# Tuning a minibinder against a bacterial nucleotidyltransferase domain

The target is a bacterial polymerase beta nucleotidyltransferase domain-containing protein, possibly just one domain of it.

Target sequence: MFGLSEKNIESIREVFSHYNEVDSVIIYGSRAKGNYQNGSDIDLTLLGDNIKLNSCVYNIMEDLDNLDLPYSFDISIFNHIENRDLIEHIKRVGKLFYERSE

Starting 92-residue minibinder: MVEDAFRILSELEELARKVRGMDTSSFRDPENFATYKVIRLKLGKLLALMNMIAPSEPEAYRYLSSKYSELKAYFERKFADFKEEFERYQLQ

Here is the predicted structure of the unmutated complex.
Amino acid sequence: MFGLSEKNIESIREVFSHYNEVDSVIIYGSRAKGNYQNGSDIDLTLLGDNIKLNSCVYNIMEDLDNLDLPYSFDISIFNHIENRDLIEHIKRVGKLFYERSE
Amino acid sequence: MVEDAFRILSELEELARKVRGMDTSSFRDPENFATYKVIRLKLGKLLALMNMIAPSEPEAYRYLSSKYSELKAYFERKFADFKEEFERYQLQ
């Protein structure tokens, strides 16, 4: 799924589960479209009302880096994206990667 | 945030100079592995900072974006064999 093993997907989702600010995560780009190549970035955007760069996103980046996977992660906060073409791309091809359990 | 972005850019430029003279082809070399992780993390932080700056600092954003693209392309080329070996190891 997305060119990732189920084990790797579960490990990545577990990182997000530690952050209550994150309601859901959308995967987009080549891995969502299915036209990825080996070494393609993993493009993720976070949904939530109170996600902060230095108290959430940086910690997520460090936790993902500590998984020691060969993939680079591109992490953004969806509500902070102002590029209209990118927003339309995410809405068109984005797929739910993670959703917080209630 | 602009100051932090330029500081990270400067650190990435120093890392580019450092790796220029290194044989970065093997992920099994501990120095290569540690250096790659630092570069990857700093690139991610710079990109996130740039996206936060873009609304209020368009000139800084244009400069940072240009430099980011150059450095990312350079590091991808420099670590291409490293990444290929690393991916093969992970798929075993």

The site mixes acidic and nonpolar surfaces. The binder's second helix runs along a target helix bearing Tyr58, Met61, Glu62 and Asp65, and reaches a target loop at Glu82. Its third helix meets the target loops around Asn38 to Asp41 and Asp68 to Pro70.

Every structure here, and every gain, loss or tie, is computed rather than measured. Each mutant is compared with the baseline, the best design so far, and mutations always refer to the binder.

## 1. K37N and K83Y

Binder Lys37 lies against target Asp65 and forms a salt bridge with Asp68, while binder Lys83 hydrogen-bonds to the backbone of target Gly39. With both replaced, predicted binding is greatly reduced, and no reliable complex emerges. Removing positive charges beside an acidic surface is a plausible cause, though the two mutations cannot be separated.

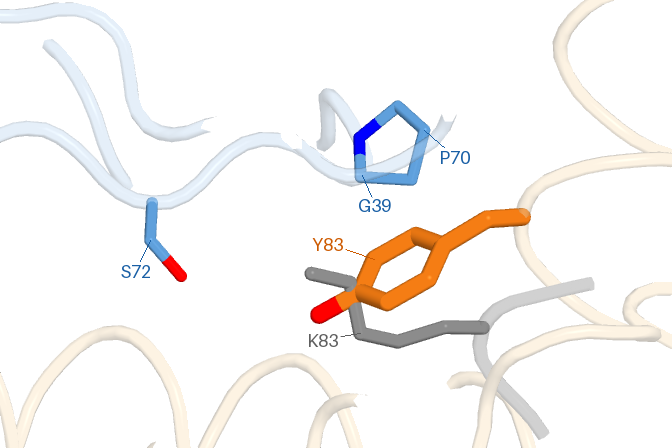
K83Y beside target Gly39, Pro70 and Ser72, with the old side chain in gray, the new one in orange and target residues in blue. Only one of the repeated predictions is pictured each time, with dashes for its possible hydrogen bonds; the discussion ignores those that don't recur across predictions.

## 2. G44D and K72E

Binder Gly44 grazes target Met61, and binder Lys72 pairs with target Asp41. The mutant underperforms severely in silico. Its placement is too uncertain to read contacts from, but either carboxylate could be costly: one would face a nonpolar methionine, the other a like charge.

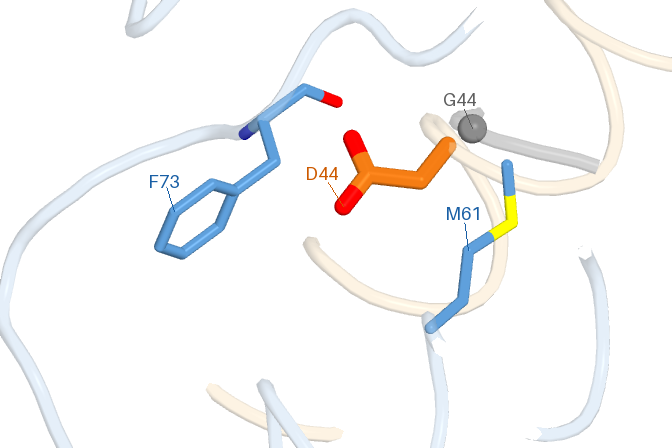
G44D with target Met61 and Phe73.

## 3. F33L and K72Q

Binder Phe33 rests on target Asp68, and binder Lys72 is again the partner of target Asp41. The predicted effect is strongly negative, with no dependable binding mode. Neutral glutamine cannot form a salt bridge, so losing the attraction may be enough, although F33L could contribute.

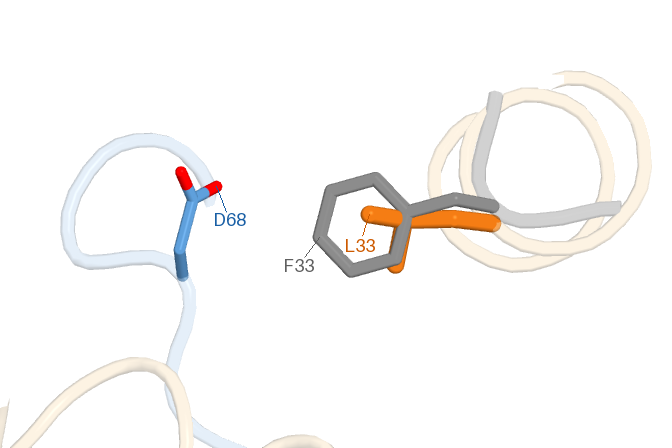
F33L overlaid on the baseline pose, beside target Asp68.

## 4. F86M

The ring of binder Phe86 covers target Asp68, Leu69 and Pro70. Exchanging it for methionine is predicted to diminish binding. The new side chain reaches only Pro70, suggesting that a broad, rigid ring covers this loop better than a narrow, flexible chain.

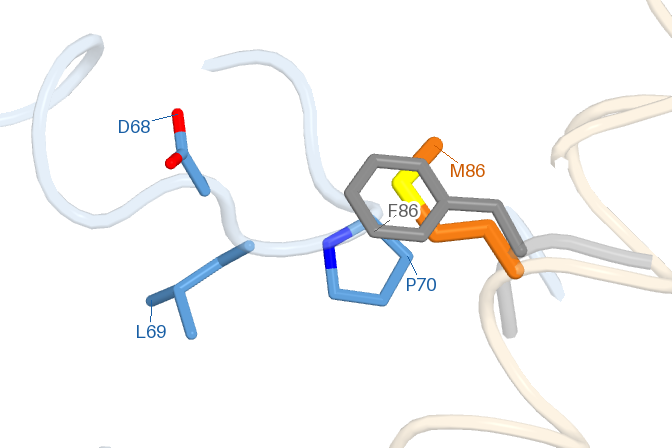
F86M against target Asp68, Leu69 and Pro70.

## 5. G44V and K83L

Binder Gly44 has only a glancing contact with target Met61, and binder Lys83 donates a hydrogen bond to the target's Gly39 backbone. Predicted binding is reduced.

Val44 now presses on target Met61 and Leu83 on target Pro70, but the binder shifts. It picks up contacts with target Asn54 and Tyr71, while its own Phe33, Lys37 and Leu41 lose packing. The local gains seem to come at the expense of the overall fit.

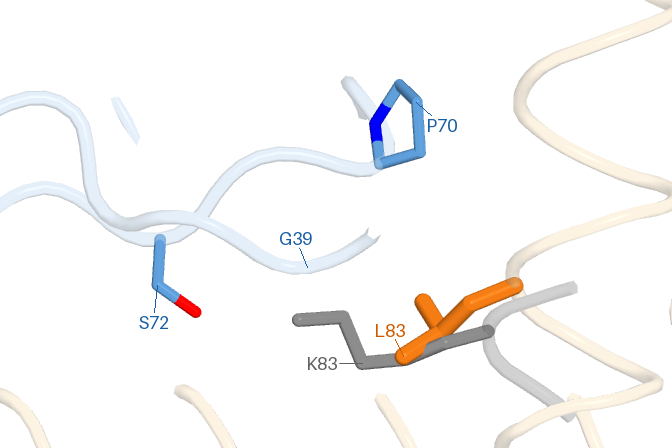
K83L near target Gly39, Pro70 and Ser72.

## 6. P55G

Binder Pro55, toward the end of the second helix, leans on target Glu82. The glycine mutant far outperforms the baseline in silico, and P55G is carried forward.

The Gly55 backbone hydrogen-bonds to target Glu82, and binder Ala54 settles against that residue too. Binder Asn51 gains a backbone-to-backbone hydrogen bond with target Glu82 and touches target Leu86. Proline has no amide hydrogen and restricts the backbone, so removing it probably both supplies a donor and lets this segment fit the loop.

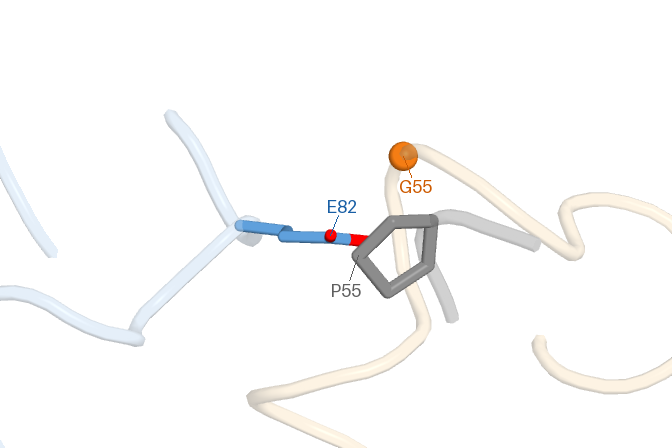
P55G next to target Glu82.

## 7. K37L and L49F

Binder Lys37 engages target Asp65 and Asp68, and binder Leu49 touches target Leu53. These mutations are predicted to diminish binding sharply, leaving no trustworthy docking arrangement. Like mutant 1, this one gives up the Lys37 salt bridge, which implicates that charge, but both carry a second mutation.

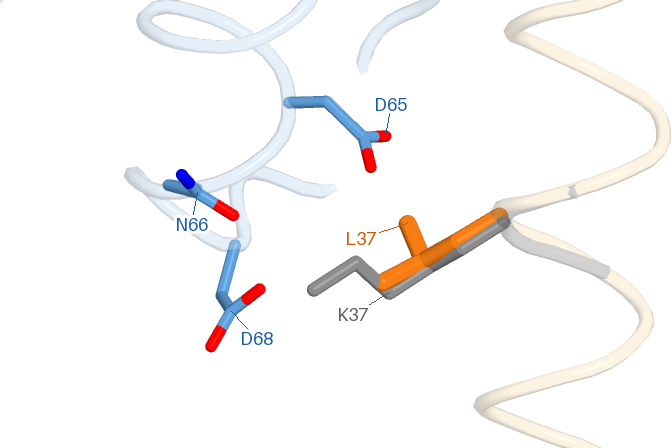
K37L overlaid on the baseline pose, with target Asp65, Asn66 and Asp68.

## 8. R40M and L47H

Binder Arg40 forms a salt bridge with target Asp65, hydrogen-bonds to the target backbone at Leu69 and Tyr71, and lies against Tyr71 and Ser72. Binder Leu47 sits on target Asp74. The predicted effect is negative.

His47 keeps its contact and adds a hydrogen bond to target Asp74, whereas Met40 only brushes target Asp65 and Ser72. The lost arginine network is the likelier cause, since methionine offers neither charge nor donors.

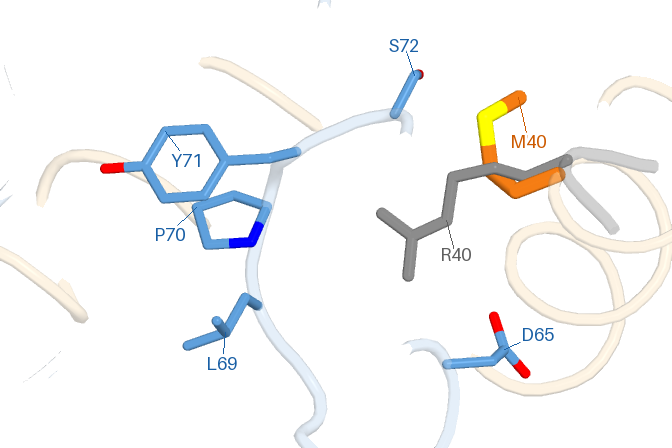
R40M among target Asp65, Leu69, Pro70, Tyr71 and Ser72.

## 9. F33R and A48L

Binder Phe33 contacts target Asp68, while binder Ala48 scarcely reaches target Leu53, Met61 and Ile75. Predicted binding is improved, and both mutations join the baseline.

Leu48 nestles among target Leu53, Tyr58, Met61 and Ser76, and Arg33 makes no lasting contact. Binder Asn51 gains hydrogen bonds to target Asn83, while binder Leu49 leaves target Leu53. Filling a largely nonpolar hollow is an appealing explanation, but the added positive charge may also help near an acidic target.

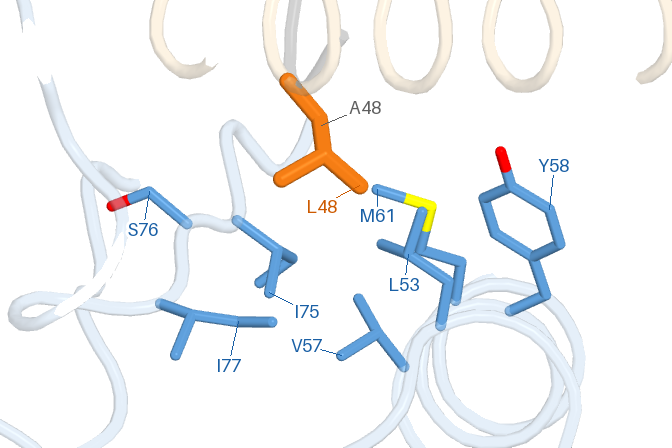
A48L with target Leu53, Val57, Tyr58, Met61, Ile75, Ser76 and Ile77.

## 10. M1W

Met1, at the binder's N-terminus, just skims target Leu53. With tryptophan there, the design underperforms in silico. Trp1 does pack against that leucine, but binder Ala54 loses a backbone hydrogen bond to target Glu82. The contacts do not show how these changes are linked.

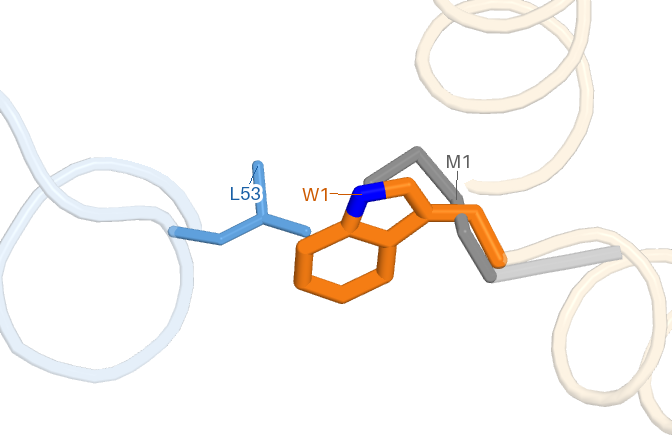
M1W near target Leu53.

## 11. L41F and A54M

Binder Leu41 rests on target Met61. Binder Ala54 touches target Glu82 and Asn83, with a backbone hydrogen bond to the former. Predicted binding is much reduced.

Met54 keeps alanine's contacts, and Phe41 extends onto target Glu62 and Asp65. However, binder Leu48 trades target Met61 and Ser76 for Val57, and binder Asn51 loses its backbone bond to target Asn83. Extra bulk at either position may unseat neighboring residues.

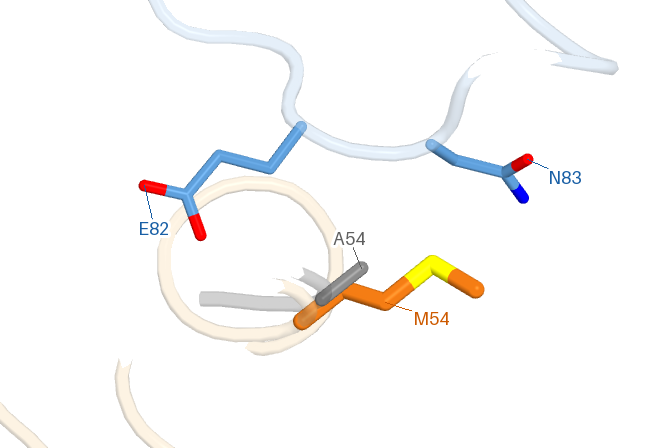
A54M beside target Glu82 and Asn83.

## 12. L41R and R62E

Binder Leu41 contacts target Met61, whereas Arg62, on the binder's third helix, has no regular target partner. The mutant underperforms by a wide margin in silico.

Arg41 leaves the methionine to touch target Glu62 and pair with Asp65. Binder Leu48, Ala54 and Lys83 lose interactions with target Tyr58, Glu82 and Gly39, respectively. The new salt bridge may be a poor trade for nonpolar packing, and R62E could add long-range repulsion.

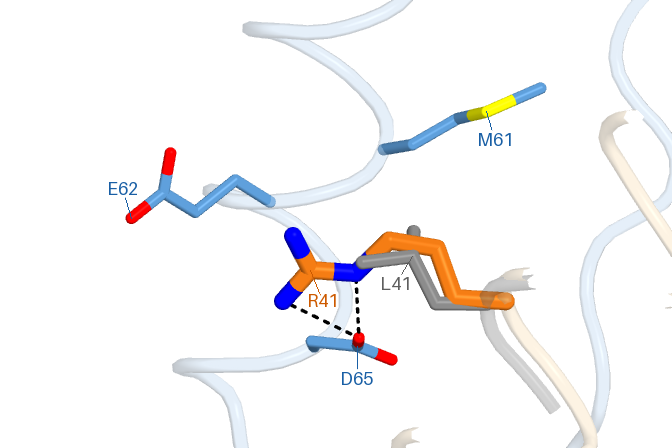
L41R facing target Met61, Glu62 and Asp65.

## 13. F86W and E87L

Binder Phe86 spans target Asp68, Leu69 and Pro70, while its neighbor Glu87 now touches only the proline. The pair of mutations is predicted to boost binding, and both are kept.

Trp86 covers the same residues with a larger ring, and Leu87 reaches target Asn38, Gly39, Pro70 and Tyr71. Binder Lys37 adds a hydrogen bond to the target's Asp65 backbone, and binder Asn51 packs against target Asn83. Broader loop coverage and less negative charge could both help, so neither mutation earns sole credit.

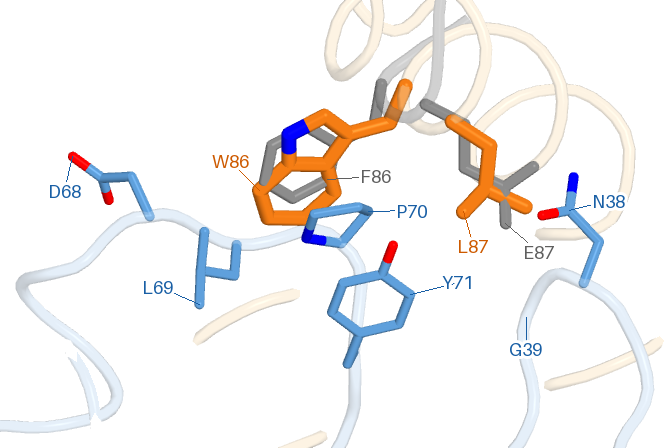
F86W and E87L with target Asn38, Gly39, Asp68, Leu69, Pro70 and Tyr71.

## 14. W86I

Binder Trp86 lies across target Asp68, Leu69 and Pro70. The predicted effect of isoleucine is strongly negative. Only the Pro70 contact survives. Among other changes, binder Lys37 moves its hydrogen bond from target Asp65 to Asn66, and binder Glu76 approaches the like-charged target Asp41. Together with F86M, this suggests that the loop needs an aromatic face as well as hydrophobicity.

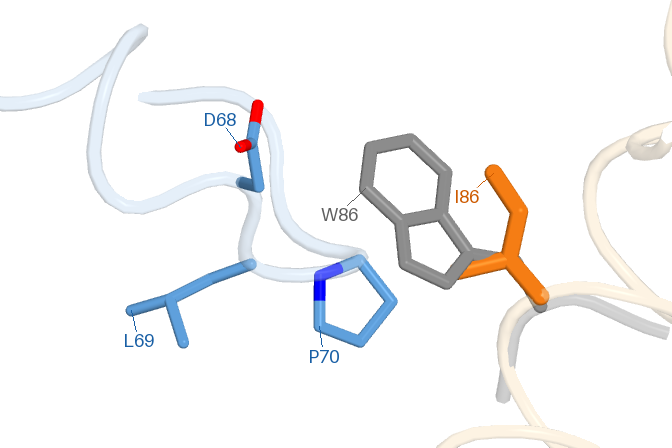
W86I against target Asp68, Leu69 and Pro70.

## 15. Y89D

Tyr89, on the binder's third helix, makes no persistent contact with the target. Predicted binding is essentially unchanged, and the mutation is not kept. Asp89 also stays clear of the target, which probably explains why an acid is tolerated here.

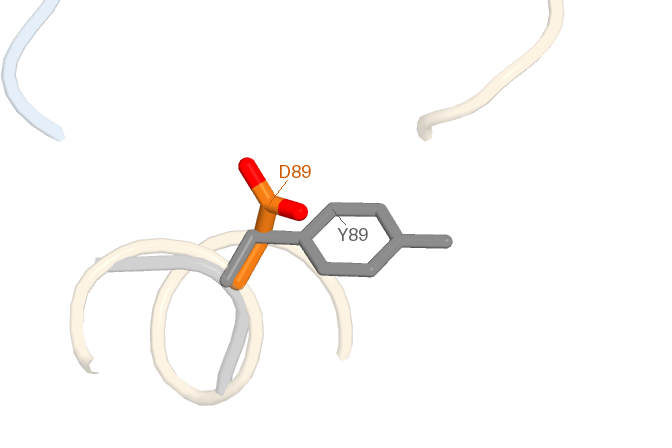
Y89D, with no target residue close enough to draw.

## 16. A54R and Q90F

Binder Ala54 sits against target Glu82 and Asn83, and binder Gln90 hydrogen-bonds to target Asn8 while touching Pro70. This mutant underperforms in silico.

Arg54 hydrogen-bonds to target Glu82 and Asn83, and Phe90 gives up the Asn8 bond to cover target Leu69, Pro70 and Tyr71. Binder Lys45 swaps target Met61 for a salt bridge with Glu62, while binder Lys37 and Asn51 lose bonds to the target backbone. The new interactions apparently do not repay those displaced.

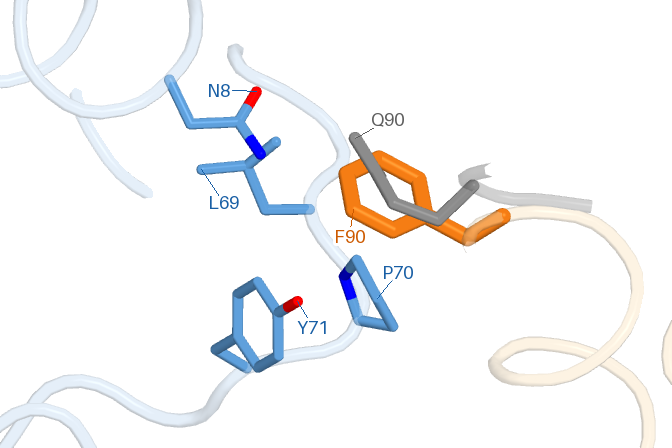
Q90F near target Asn8, Leu69, Pro70 and Tyr71.

## 17. L48S and I53H

Binder Leu48 fits between target Leu53, Met61 and Ser76, and binder Ile53 lightly brushes target Glu82. The mutations are predicted to diminish binding.

His53 remains peripheral. Ser48 hydrogen-bonds to the target's Ile75 backbone but loses leucine's packing, and binder Leu49 returns to target Leu53. Binder Lys37, Asn51 and Leu87 also shed contacts. An underfilled hollow is the likely cost, consistent with mutant 9, though neither mutant isolates position 48.

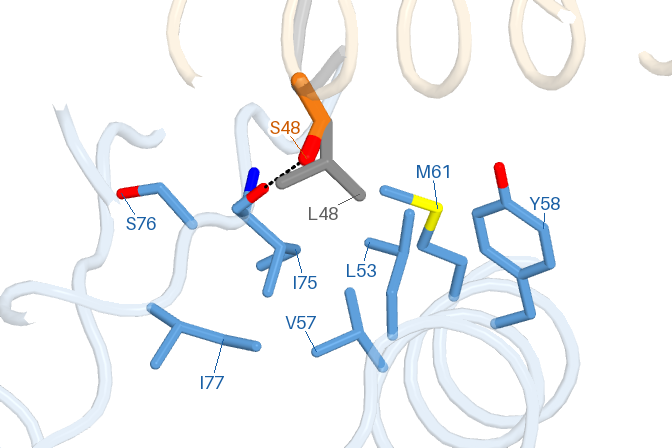
L48S with target Leu53, Val57, Tyr58, Met61, Ile75, Ser76 and Ile77.

## 18. W86I and L87N

Between them, binder Trp86 and Leu87 cover target Asn38, Gly39 and the stretch from Asp68 to Tyr71. Predicted binding is sharply reduced. Ile86 holds only target Pro70, Asn87 finds no stable partner, and binder Lys37, Lys45 and Lys83 lose interactions. Uncovering the loops is probably responsible, but W86I already causes a large drop alone, so the share of L87N is unclear.

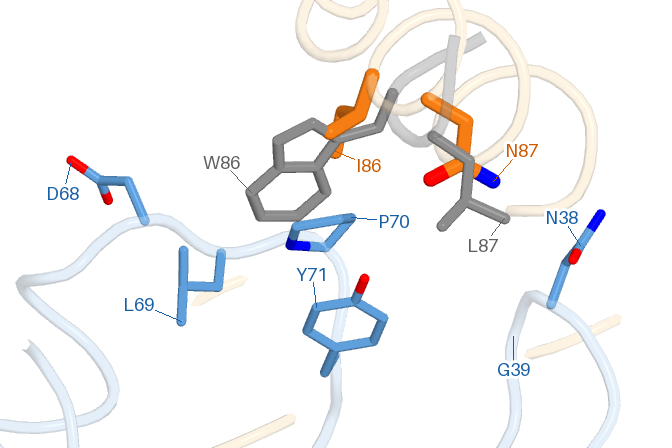
W86I and L87N with target Asn38, Gly39, Asp68, Leu69, Pro70 and Tyr71.

## 19. L47H and Y61H

Binder Leu47 touches target Asp74, and binder Tyr61 hydrogen-bonds to target Asn83. The predicted effect is about neutral, so the baseline stands. His47 adds a hydrogen bond to target Asp74, while His61 only grazes target Asn83. The changes may cancel, or both may be minor. Either reading supports R40M as the main liability in mutant 8.

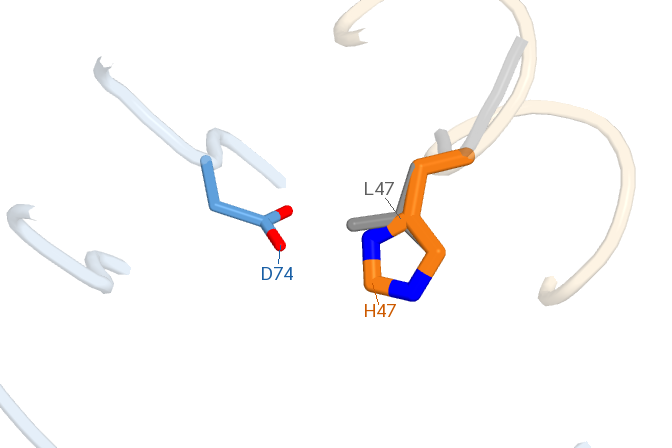
L47H beside target Asp74.

## The resulting design

The best design comes from mutant 13 and carries F33R, A48L, P55G, F86W and E87L. It far outperforms the starting design in silico, and its interface is predicted with confidence.

Final sequence: MVEDAFRILSELEELARKVRGMDTSSFRDPENRATYKVIRLKLGKLLLLMNMIAGSEPEAYRYLSSKYSELKAYFERKFADFKEEWLRYQLQ

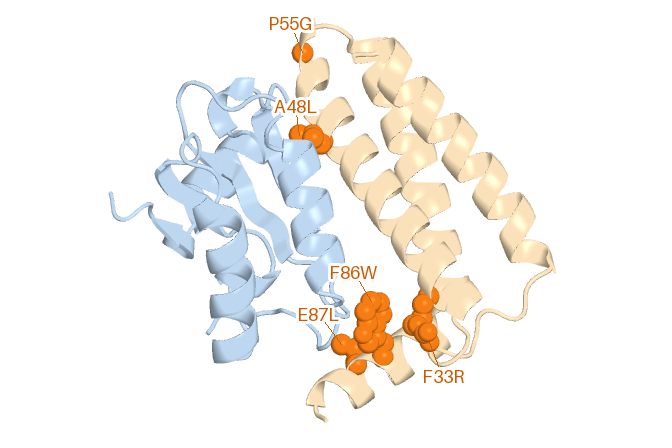
The final complex, with the target in pale blue, the binder in pale orange and side chains that differ from the start as orange spheres.

## What this target wants from a binder

The predictions favor positive side chains opposite the target's aspartates: binder Lys37 at target Asp68, binder Arg40 at target Asp65, and binder Lys72 at target Asp41. The binder's Lys37, Arg40 and Lys83 also hydrogen-bond to the target backbone. Around target Met61, the favored design places leucines at binder positions 41 and 48 and keeps Gly44 small. These preferences all rest on paired mutations.

Single mutations give firmer evidence at two sites. Beside target Glu82, the predictions strongly favor glycine over proline at binder position 55, probably because it frees the backbone to hydrogen-bond. Over the target loop from Asp68 to Pro70, they favor an aromatic ring at binder position 86, with Trp86 and Leu87 the best combination tried.

The predictions argue against removing the interface's positive charges, placing acids opposite target acids, or shrinking the side chains that cover nonpolar surface. They also caution against added bulk, since a new contact can displace more useful ones nearby.